# A nanobody against an Anaerolineae phosphoesterase

A glutamate on one of the target's helices meets two binder loops at once, pairing with a lysine from one and hydrogen bonding to the backbone of the other. The target is a phosphoesterase from an Anaerolineae bacterium, and the binder is a 122-residue nanobody. All structures and binding effects here are computed, not measured.

Target sequence: MAEEVAMLFGVVSDTHGYFQPGLRKLFKGVDHILHAGDIDSQSVMAALEEIAPVTAVHGNVDRGLLAARYPAWLDMEVEGHRLLLVHRGGRVLQAEPTLAAILRRICPDIVVYGHTHRAQAGWEGSIYSFNPGLGGRPRLGIRPSAGLLVVEPGRVEGTIHML

Starting nanobody: QVQLVESGGGLVQAGGSLRLSCAASGRTDRIKAMGWFRQAPGKERDIVAAIYIYIPATYYADSVKGRFTISRDNAKNTVYLQMNSLKPEDTAVYYCNALLLATPNSRDYDSWGQGTQVTVSS

The predicted pose of the binder on its target:
Amino acid sequence: MAEEVAMLFGVVSDTHGYFQPGLRKLFKGVDHILHAGDIDSQSVMAALEEIAPVTAVHGNVDRGLLAARYPAWLDMEVEGHRLLLVHRGGRVLQAEPTLAAILRRICPDIVVYGHTHRAQAGWEGSIYSFNPGLGGRPRLGIRPSAGLLVVEPGRVEGTIHML
Amino acid sequence: QVQLVESGGGLVQAGGSLRLSCAASGRTDRIKAMGWFRQAPGKERDIVAAIYIYIPATYYADSVKGRFTISRDNAKNTVYLQMNSLKPEDTAVYYCNALLLATPNSRDYDSWGQGTQVTVSS
């Protein structure tokens, strides 16, 4: 039997220029890091890339070089799954017209998003929806968080971790 | 450092095709993505397409999706942009770009080629 191949992602979003030190321990050993936008600082990117290579999209607060370097959304094939990385995601069953158009075009199995600062992990119909939450400084009523996402043939599992 | 050398630009009639090439040399181990940007006169430099090294991902701007294809030859550290069904609004200087892994002590966030002119006539 061929060994099952799995990809382990560290998932973070909405860091807003602050690198949470707990990410070093949480993301130790991940294969890759996904950043779902609102990065706000190259220093956050540099700190994350000390851990693993980062793929990112830009968010609402990303300006200048960050907006120029990173796309608004990105799709990829990972272990037989189509993953959509987008900042302004949200509930895929109630998608706004712009997101709905992307979903129809890409037909993803997994949507990784940010923006709302609210961590979420779970299935919405046939799509696994994953928001790692607020990855930066604490906000009123919102504790910072990040995620780990395991992707393997026929299986997707995400976990949310408070920082 | 990373050096990028583009080729393949030129003059073509609308509906035609061109293929751009970009060869990377130097510290190519620092590259996490390669792609193409374009700049029309009086406009900002806009992303056209990108291909990622560490994850099997590609990106296309909406204006070129379905017409342009980005690809990579791993053995040669070279990316290609196949441009089909060209339109006059595709006229621009096309720049190869390599997005680099960030480090705390580096100001080199990316590297750029010299640019190659693509002109699409009616």

Numbering is sequential along each chain and follows no antibody scheme. The glutamate is Glu49, and its binder partners are Lys32 in CDR1 and Ala102 in CDR3. CDR3 also reaches target Arg69, while CDR2 covers a largely nonpolar surface including Pro53, Leu74 and Met76. Each round alters the current lead, initially the starting nanobody.

## Round 1: L101Y

Leu101 in CDR3, which only grazes target Glu49, becomes tyrosine. The sequence containing L101Y is predicted to bind far more loosely and is set aside. No reliable pose emerges, so it is only a guess that the ring fits poorly among these neighbours.

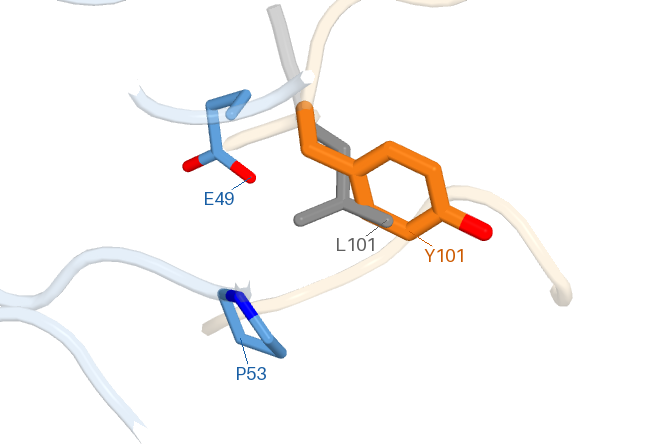
L101Y beside target Glu49 and Pro53, with the old side chain gray, the new one orange and target residues blue. Throughout, dashed lines are the polar contacts of just the one model drawn; the text goes by what most predictions agree on, which may be fewer bonds.

## Round 2: K32H

Histidine replaces binder Lys32, which forms a salt bridge with target Glu49 and hydrogen bonds to Tyr70 and the Val54 backbone. Predicted binding under K32H is severely impaired, and lysine stays. The variant cannot be placed with confidence. A shorter, mostly neutral histidine probably cannot maintain that network in an otherwise unchanged binder.

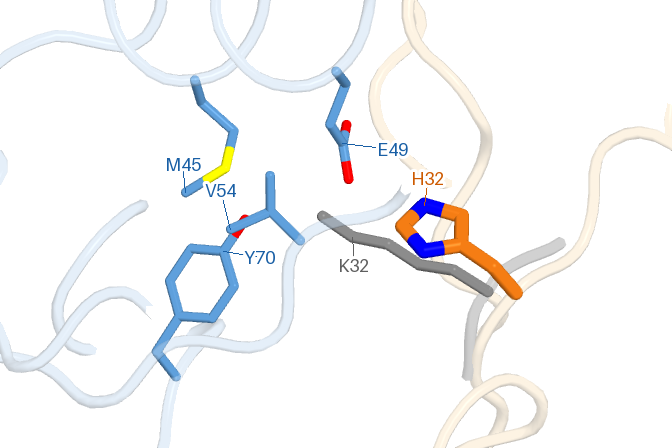
K32H laid onto the earlier pose, with target Met45, Glu49, Val54 and Tyr70.

## Round 3: Y59W+Y109D+D110E

Binder Tyr59 rests on target Pro71, Tyr109 lies against Gln42 and Arg69, and Asp110 pairs with Arg69. The complex bearing Y59W+Y109D+D110E is predicted to be far looser than with the current lead, so none is kept. Its geometry is uncertain. Losing the ring at 109 may matter, but the effects cannot be separated.

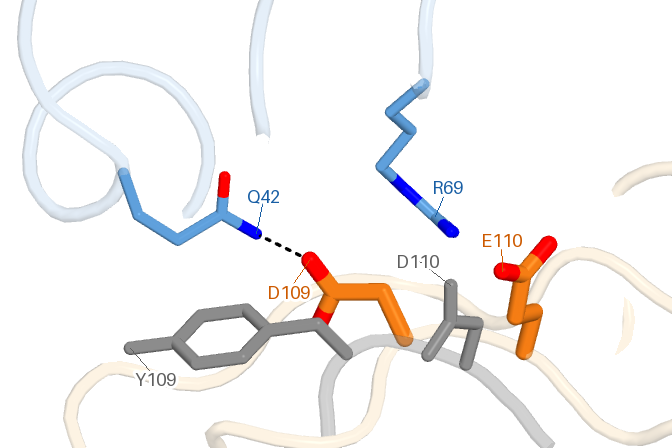
Y109D+D110E with target Gln42 and Arg69.

## Round 4: K32R

Arginine replaces binder Lys32, keeping a positive charge at the position that links target Glu49, Val54 and Tyr70. What K32R produces is much weaker predicted binding, with no dependable pose, and it is dropped. Charge alone seems insufficient, perhaps because the broad guanidinium cannot meet the same partners as lysine's compact amine.

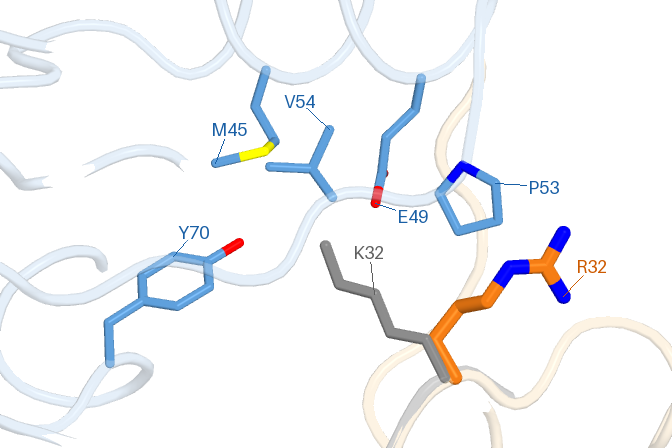
K32R superposed on the earlier pose, among target Met45, Glu49, Pro53, Val54 and Tyr70.

## Round 5: Y109W

Tyr109 in CDR3, lying against target Gln42 and Arg69, becomes tryptophan. For the Y109W variant, computed affinity declines, and tyrosine stays. The indole keeps Gln42 and reaches Leu65, but both it and binder Leu99 lose contact with Arg69. The larger ring may disturb packing around that arginine.

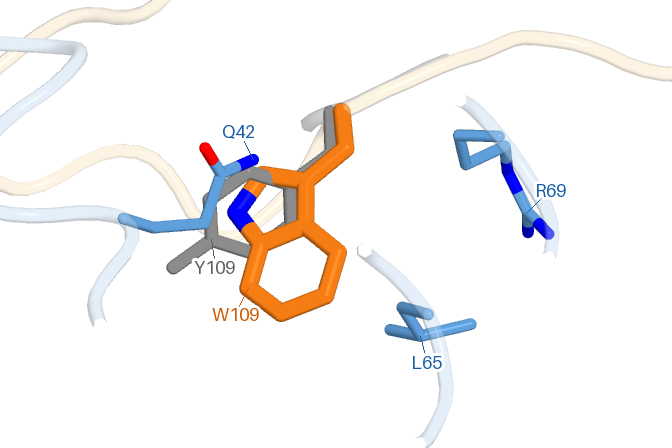
Y109W with target Gln42, Leu65 and Arg69.

## Round 6: Y109F

Phenylalanine removes just the hydroxyl from binder Tyr109, beside target Gln42 and Arg69. The sequence containing Y109F is predicted to bind more tightly and becomes the current lead. The ring keeps those partners and adds target Leu65, Leu66 and Tyr70, while binder Lys32 also settles against Tyr70. With no hydroxyl to satisfy, the ring can probably sit deeper among the nonpolar side chains.

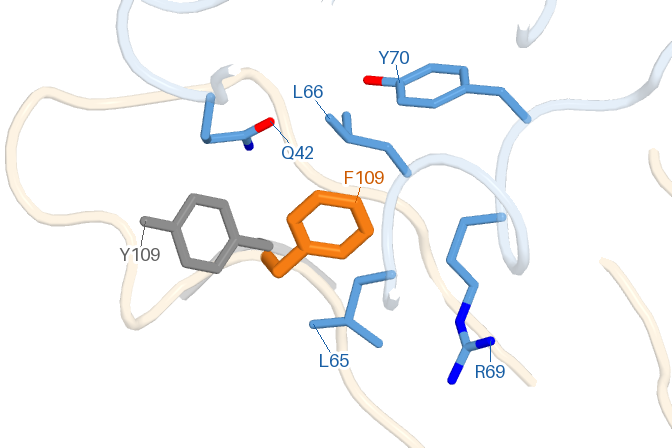
Y109F among target Gln42, Leu65, Leu66, Arg69 and Tyr70.

## Round 7: D110E

Asp110 in CDR3, salt-bridged to target Arg69, is lengthened by a methylene. Modelled binding under D110E is greatly impaired, so aspartate stays. Glu110 finds no stable partner. Binder Lys32 trades target Tyr70 for the Val54 backbone and Phe109 loses Leu66, although CDR2 gains some packing. The salt bridge apparently depends on reach as well as charge.

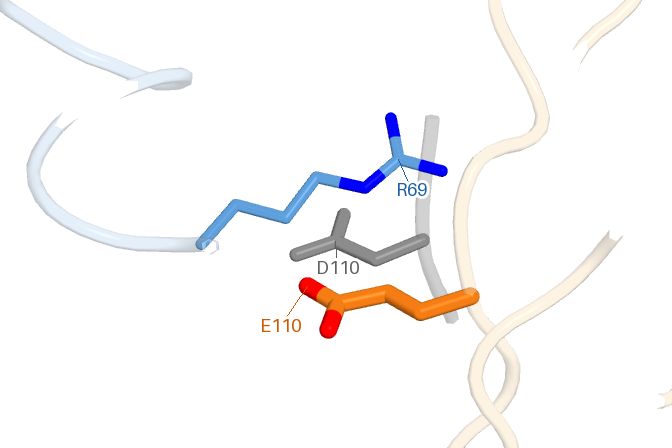
D110E with target Arg69.

## Round 8: Y54L+A57S+F109W

In CDR2, Tyr54 touches target Pro53 and Ala57 touches Leu74, while CDR3's Phe109 occupies the patch around Leu65 and Arg69. The complex bearing Y54L+A57S+F109W is expected to be far looser than with the current lead, and the set is discarded. There is no trustworthy pose. Tryptophan at 109 is already unfavourable alone in round 5, but the other replacements may contribute.

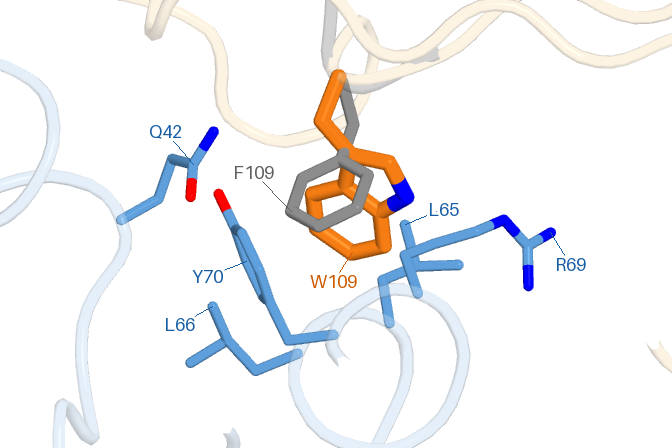
F109W laid onto the earlier pose, with target Gln42, Leu65, Leu66, Arg69 and Tyr70.

## Round 9: L101Y

Tyrosine again replaces binder Leu101, which in the Phe109 background rests against target Glu49. What L101Y produces here is far weaker computed binding, and leucine remains. No convincing pose is available to explain this, but Phe109 evidently does not suffice to accommodate the tyrosine.

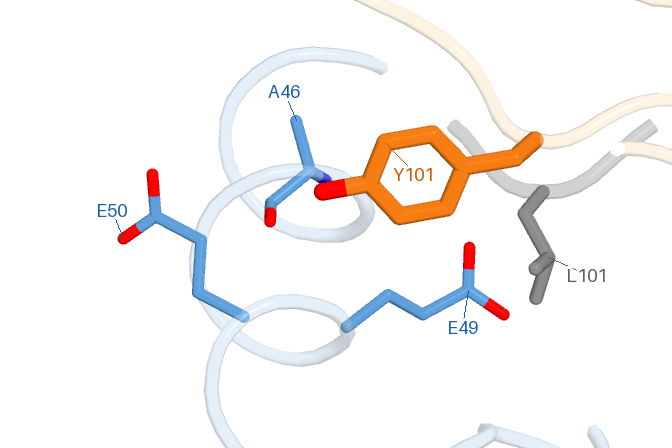
L101Y superposed on the earlier pose, near target Ala46, Glu49 and Glu50.

## Round 10: T103N

Thr103 in CDR3, just brushing target Ala46, becomes asparagine. For the T103N variant, predicted affinity declines steeply, and threonine stays. The binder has no well-defined placement, and so marginal a contact does not explain the loss. Threonine's branched side chain may help shape the loop.

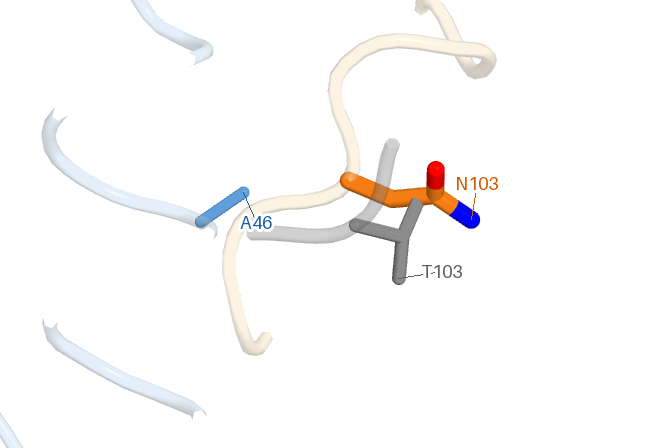
T103N with target Ala46.

## Round 11: Y54F

Tyr54 in CDR2, lying on target Pro53, loses its hydroxyl. The sequence containing Y54F is predicted to bind more tightly and takes over as the current lead. Phe54 stays on Pro53, and binder Leu101 now joins it there. Aromatic rings pack well against proline, and a less polar one may let this small hydrophobic cluster close up.

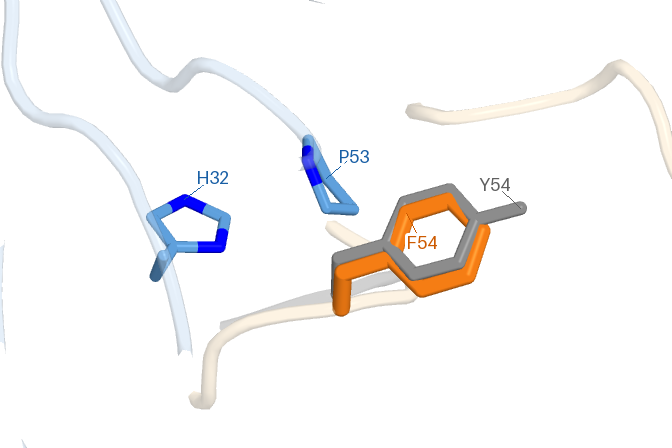
Y54F with target His32 and Pro53.

## Round 12: F109Y

The hydroxyl returns to binder Phe109, now contacting target Gln42, Leu65, Leu66 and Arg69. Predicted binding under F109Y is impaired, so phenylalanine is retained. Tyrosine holds only Gln42 and Leu65, and binder Lys32 stops packing against target Tyr70. As in round 6, this patch appears to prefer a nonpolar ring tip.

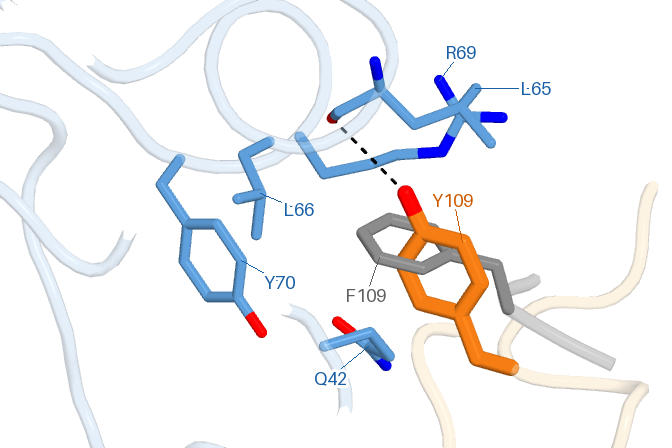
F109Y among target Gln42, Leu65, Leu66, Arg69 and Tyr70.

## Round 13: A102L

Leucine replaces CDR3's Ala102, which sits against target Met45 and Ala46 and hydrogen bonds through its backbone to Glu49. The complex bearing A102L is predicted to be looser than with the current lead, and alanine stays. Those local contacts survive, but packing is lost between binder Lys32, Phe109 and Asp110 and target Tyr70, Leu66 and Arg69, respectively. The added bulk may nudge the binder away.

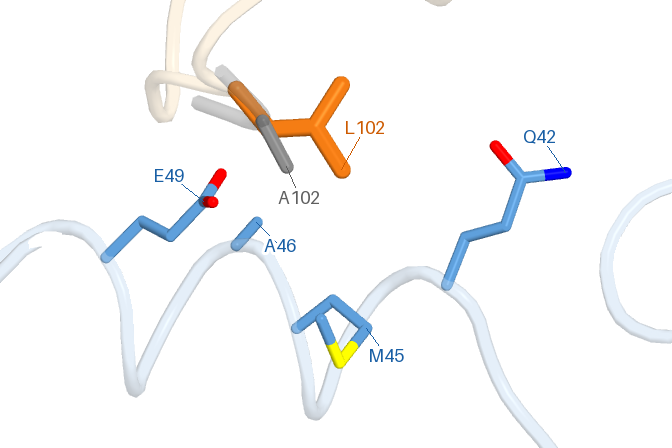
A102L with target Gln42, Met45, Ala46 and Glu49.

## Round 14: N97L

Asn97, at the base of CDR3 and in glancing contact with target Arg69, becomes leucine. What N97L produces is weaker modelled binding, and it is not kept. Leu97 has no persistent target contact, and binder Lys32 loses its packing against target Tyr70. The effect may be indirect, through the way asparagine supports the loops.

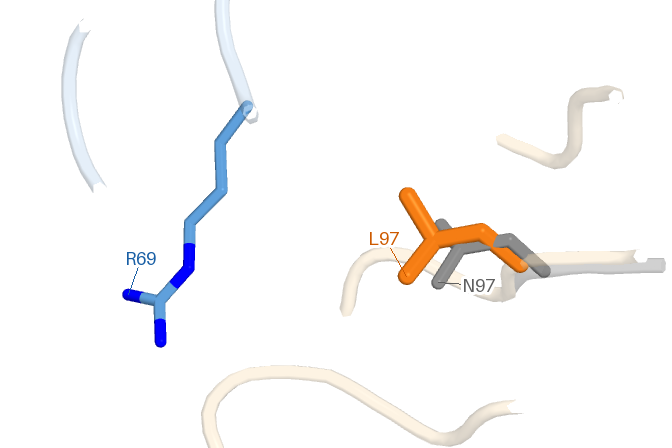
N97L with target Arg69.

## Round 15: N97R

The same binder Asn97, at the fringe of target Arg69, becomes arginine. For the N97R variant, computed affinity declines sharply, so asparagine remains. Arg97 packs against Arg69 and hydrogen bonds to its backbone, but brings like charges together. Binder Lys32 and Leu99 also let go of target Tyr70. Repulsion and lost contacts probably outweigh the new bond.

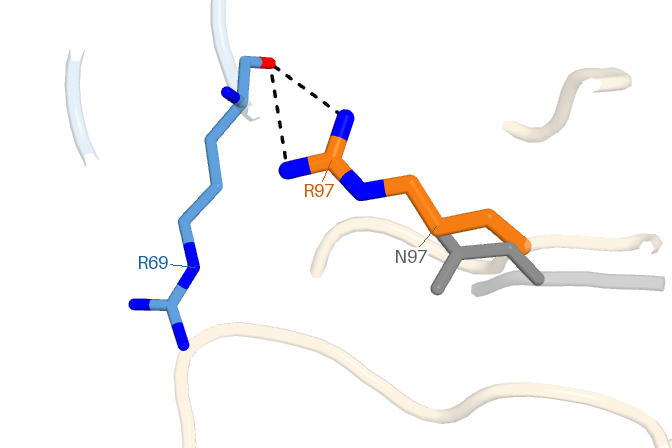
N97R with target Arg69.

## Round 16: K32H+P56R+L101Y

These replacements span all three CDRs. Binder Lys32 holds target Glu49 and Tyr70, Pro56 skims Met76 and Glu77, and Leu101 lies against Glu49 and Pro53. The sequence containing K32H+P56R+L101Y is predicted to bind more tightly, and all three pass into the current lead.

Binder His32 hydrogen bonds to target Glu49 and packs against it, Pro53 and Val54. Tyr101 covers target Ala52 and Pro53, while Arg56 only grazes Glu77. The framework joins in, with Phe37 against target Arg69 and Ile47 making a backbone hydrogen bond to Ala68, and binder Tyr52 gains target Thr55. Meanwhile, binder Asp62 and Lys65 release target Arg105, and Leu99 leaves Tyr70.

The nanobody seems to have reseated itself. K32H and L101Y are each strongly unfavourable alone, so they may accommodate one another around Pro53. However, P56R is never tested separately, and no single replacement can take the credit.

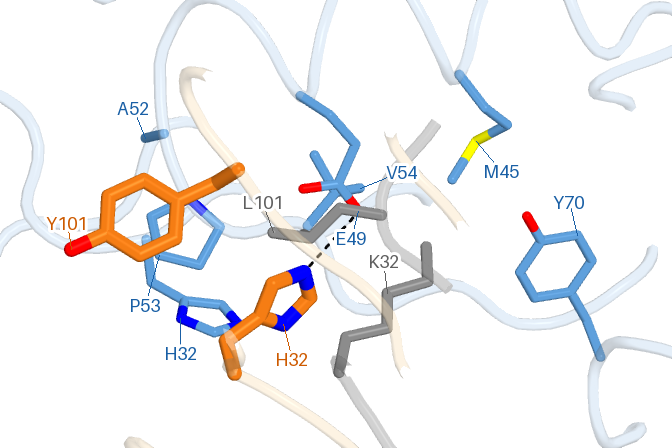
K32H+L101Y with target His32, Met45, Glu49, Ala52, Pro53, Val54 and Tyr70.

## Round 17: F54R

Arginine replaces binder Phe54, the ring resting on target Pro53. Predicted binding under F54R is heavily impaired, and phenylalanine stays. Arg54 leaves the proline and scarcely reaches target Met7 and Asp31, while binder Tyr101 loses Ala52. At target Glu50, binder Ser106 gives way to Ala102 and a salt bridge from Arg107. That exchange apparently cannot repay the lost aromatic packing.

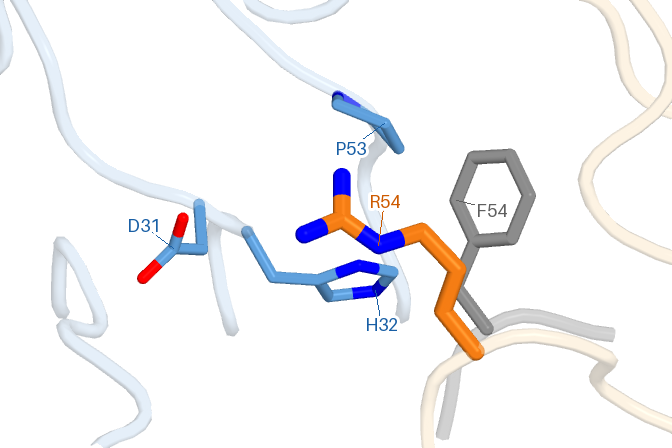
F54R with target Asp31, His32 and Pro53.

## Round 18: R56T+Y59E+F109Y

Binder Arg56 lightly touches target Glu77, Tyr59 covers Pro71 and Leu74, and Phe109 now lies against Met45, Ala46 and Glu49. The complex bearing R56T+Y59E+F109Y is expected to be far looser than with the current lead, which stands. No reliable pose emerges. A carboxylate facing proline and leucine is a plausible liability, but its effect is not isolated.

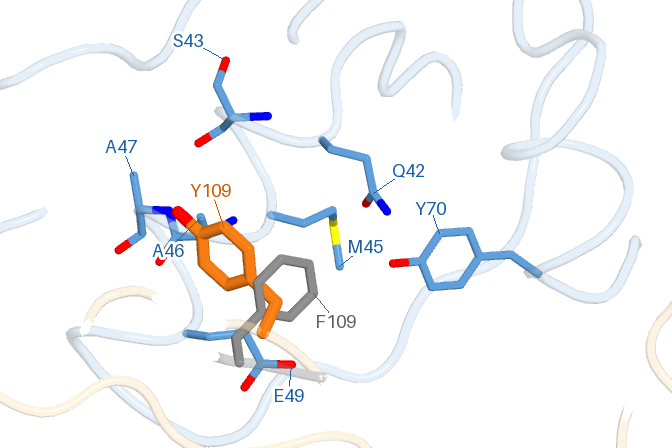
F109Y laid onto the earlier pose, near target residues including Met45, Ala46, Glu49 and Tyr70.

## The design with K32H+Y54F+P56R+L101Y+Y109F

The best design overall comes from round 16. It is predicted to bind far better than the starting nanobody, and its interface is modelled with confidence.

Final sequence: QVQLVESGGGLVQAGGSLRLSCAASGRTDRIHAMGWFRQAPGKERDIVAAIYIFIRATYYADSVKGRFTISRDNAKNTVYLQMNSLKPEDTAVYYCNALLYATPNSRDFDSWGQGTQVTVSS

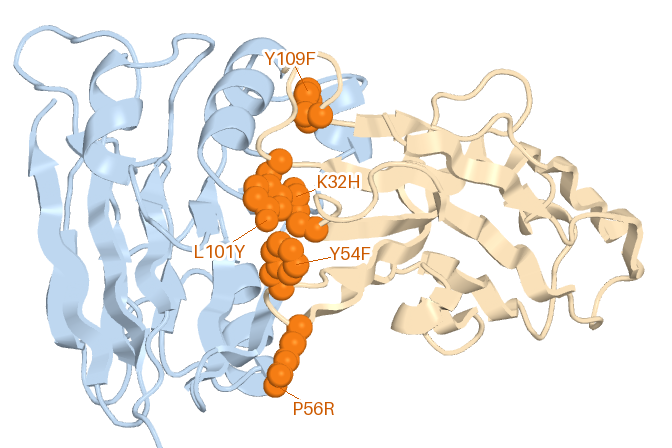
The whole final complex, with the target pale blue, the binder pale orange and side chains that differ from the start as orange spheres.

## What this target wants

The predictions favour precisely placed polar partners for target Glu49 and Arg69. Glu49 takes the backbone of binder Ala102 and the side chain at 32, either lysine in the original arrangement or histidine when accompanied by Arg56 and Tyr101. Arg69 pairs with the short carboxylate of binder Asp110 and, in the final model, rests against framework Phe37. Binder Ser106 adds a hydrogen bond to target Glu50.

Around these anchors, the predictions favour well-fitted nonpolar packing. Phenylalanine at binder position 54 suits target Pro53, and binder Tyr52, Ile55, Ala57 and Tyr59 cover the surface around Leu74 and Met76. At binder position 109, phenylalanine does better than tyrosine or tryptophan, although the clean comparisons precede its move onto the Met45 helix.

The binder replacements to avoid, on these predictions, are arginine at 32, 54 or 97, leucine at 97 or 102, asparagine at 103 and glutamate at 110. K32H and L101Y are also disfavoured singly, yet both belong to the best design, so a replacement has to be judged together with the residues around it.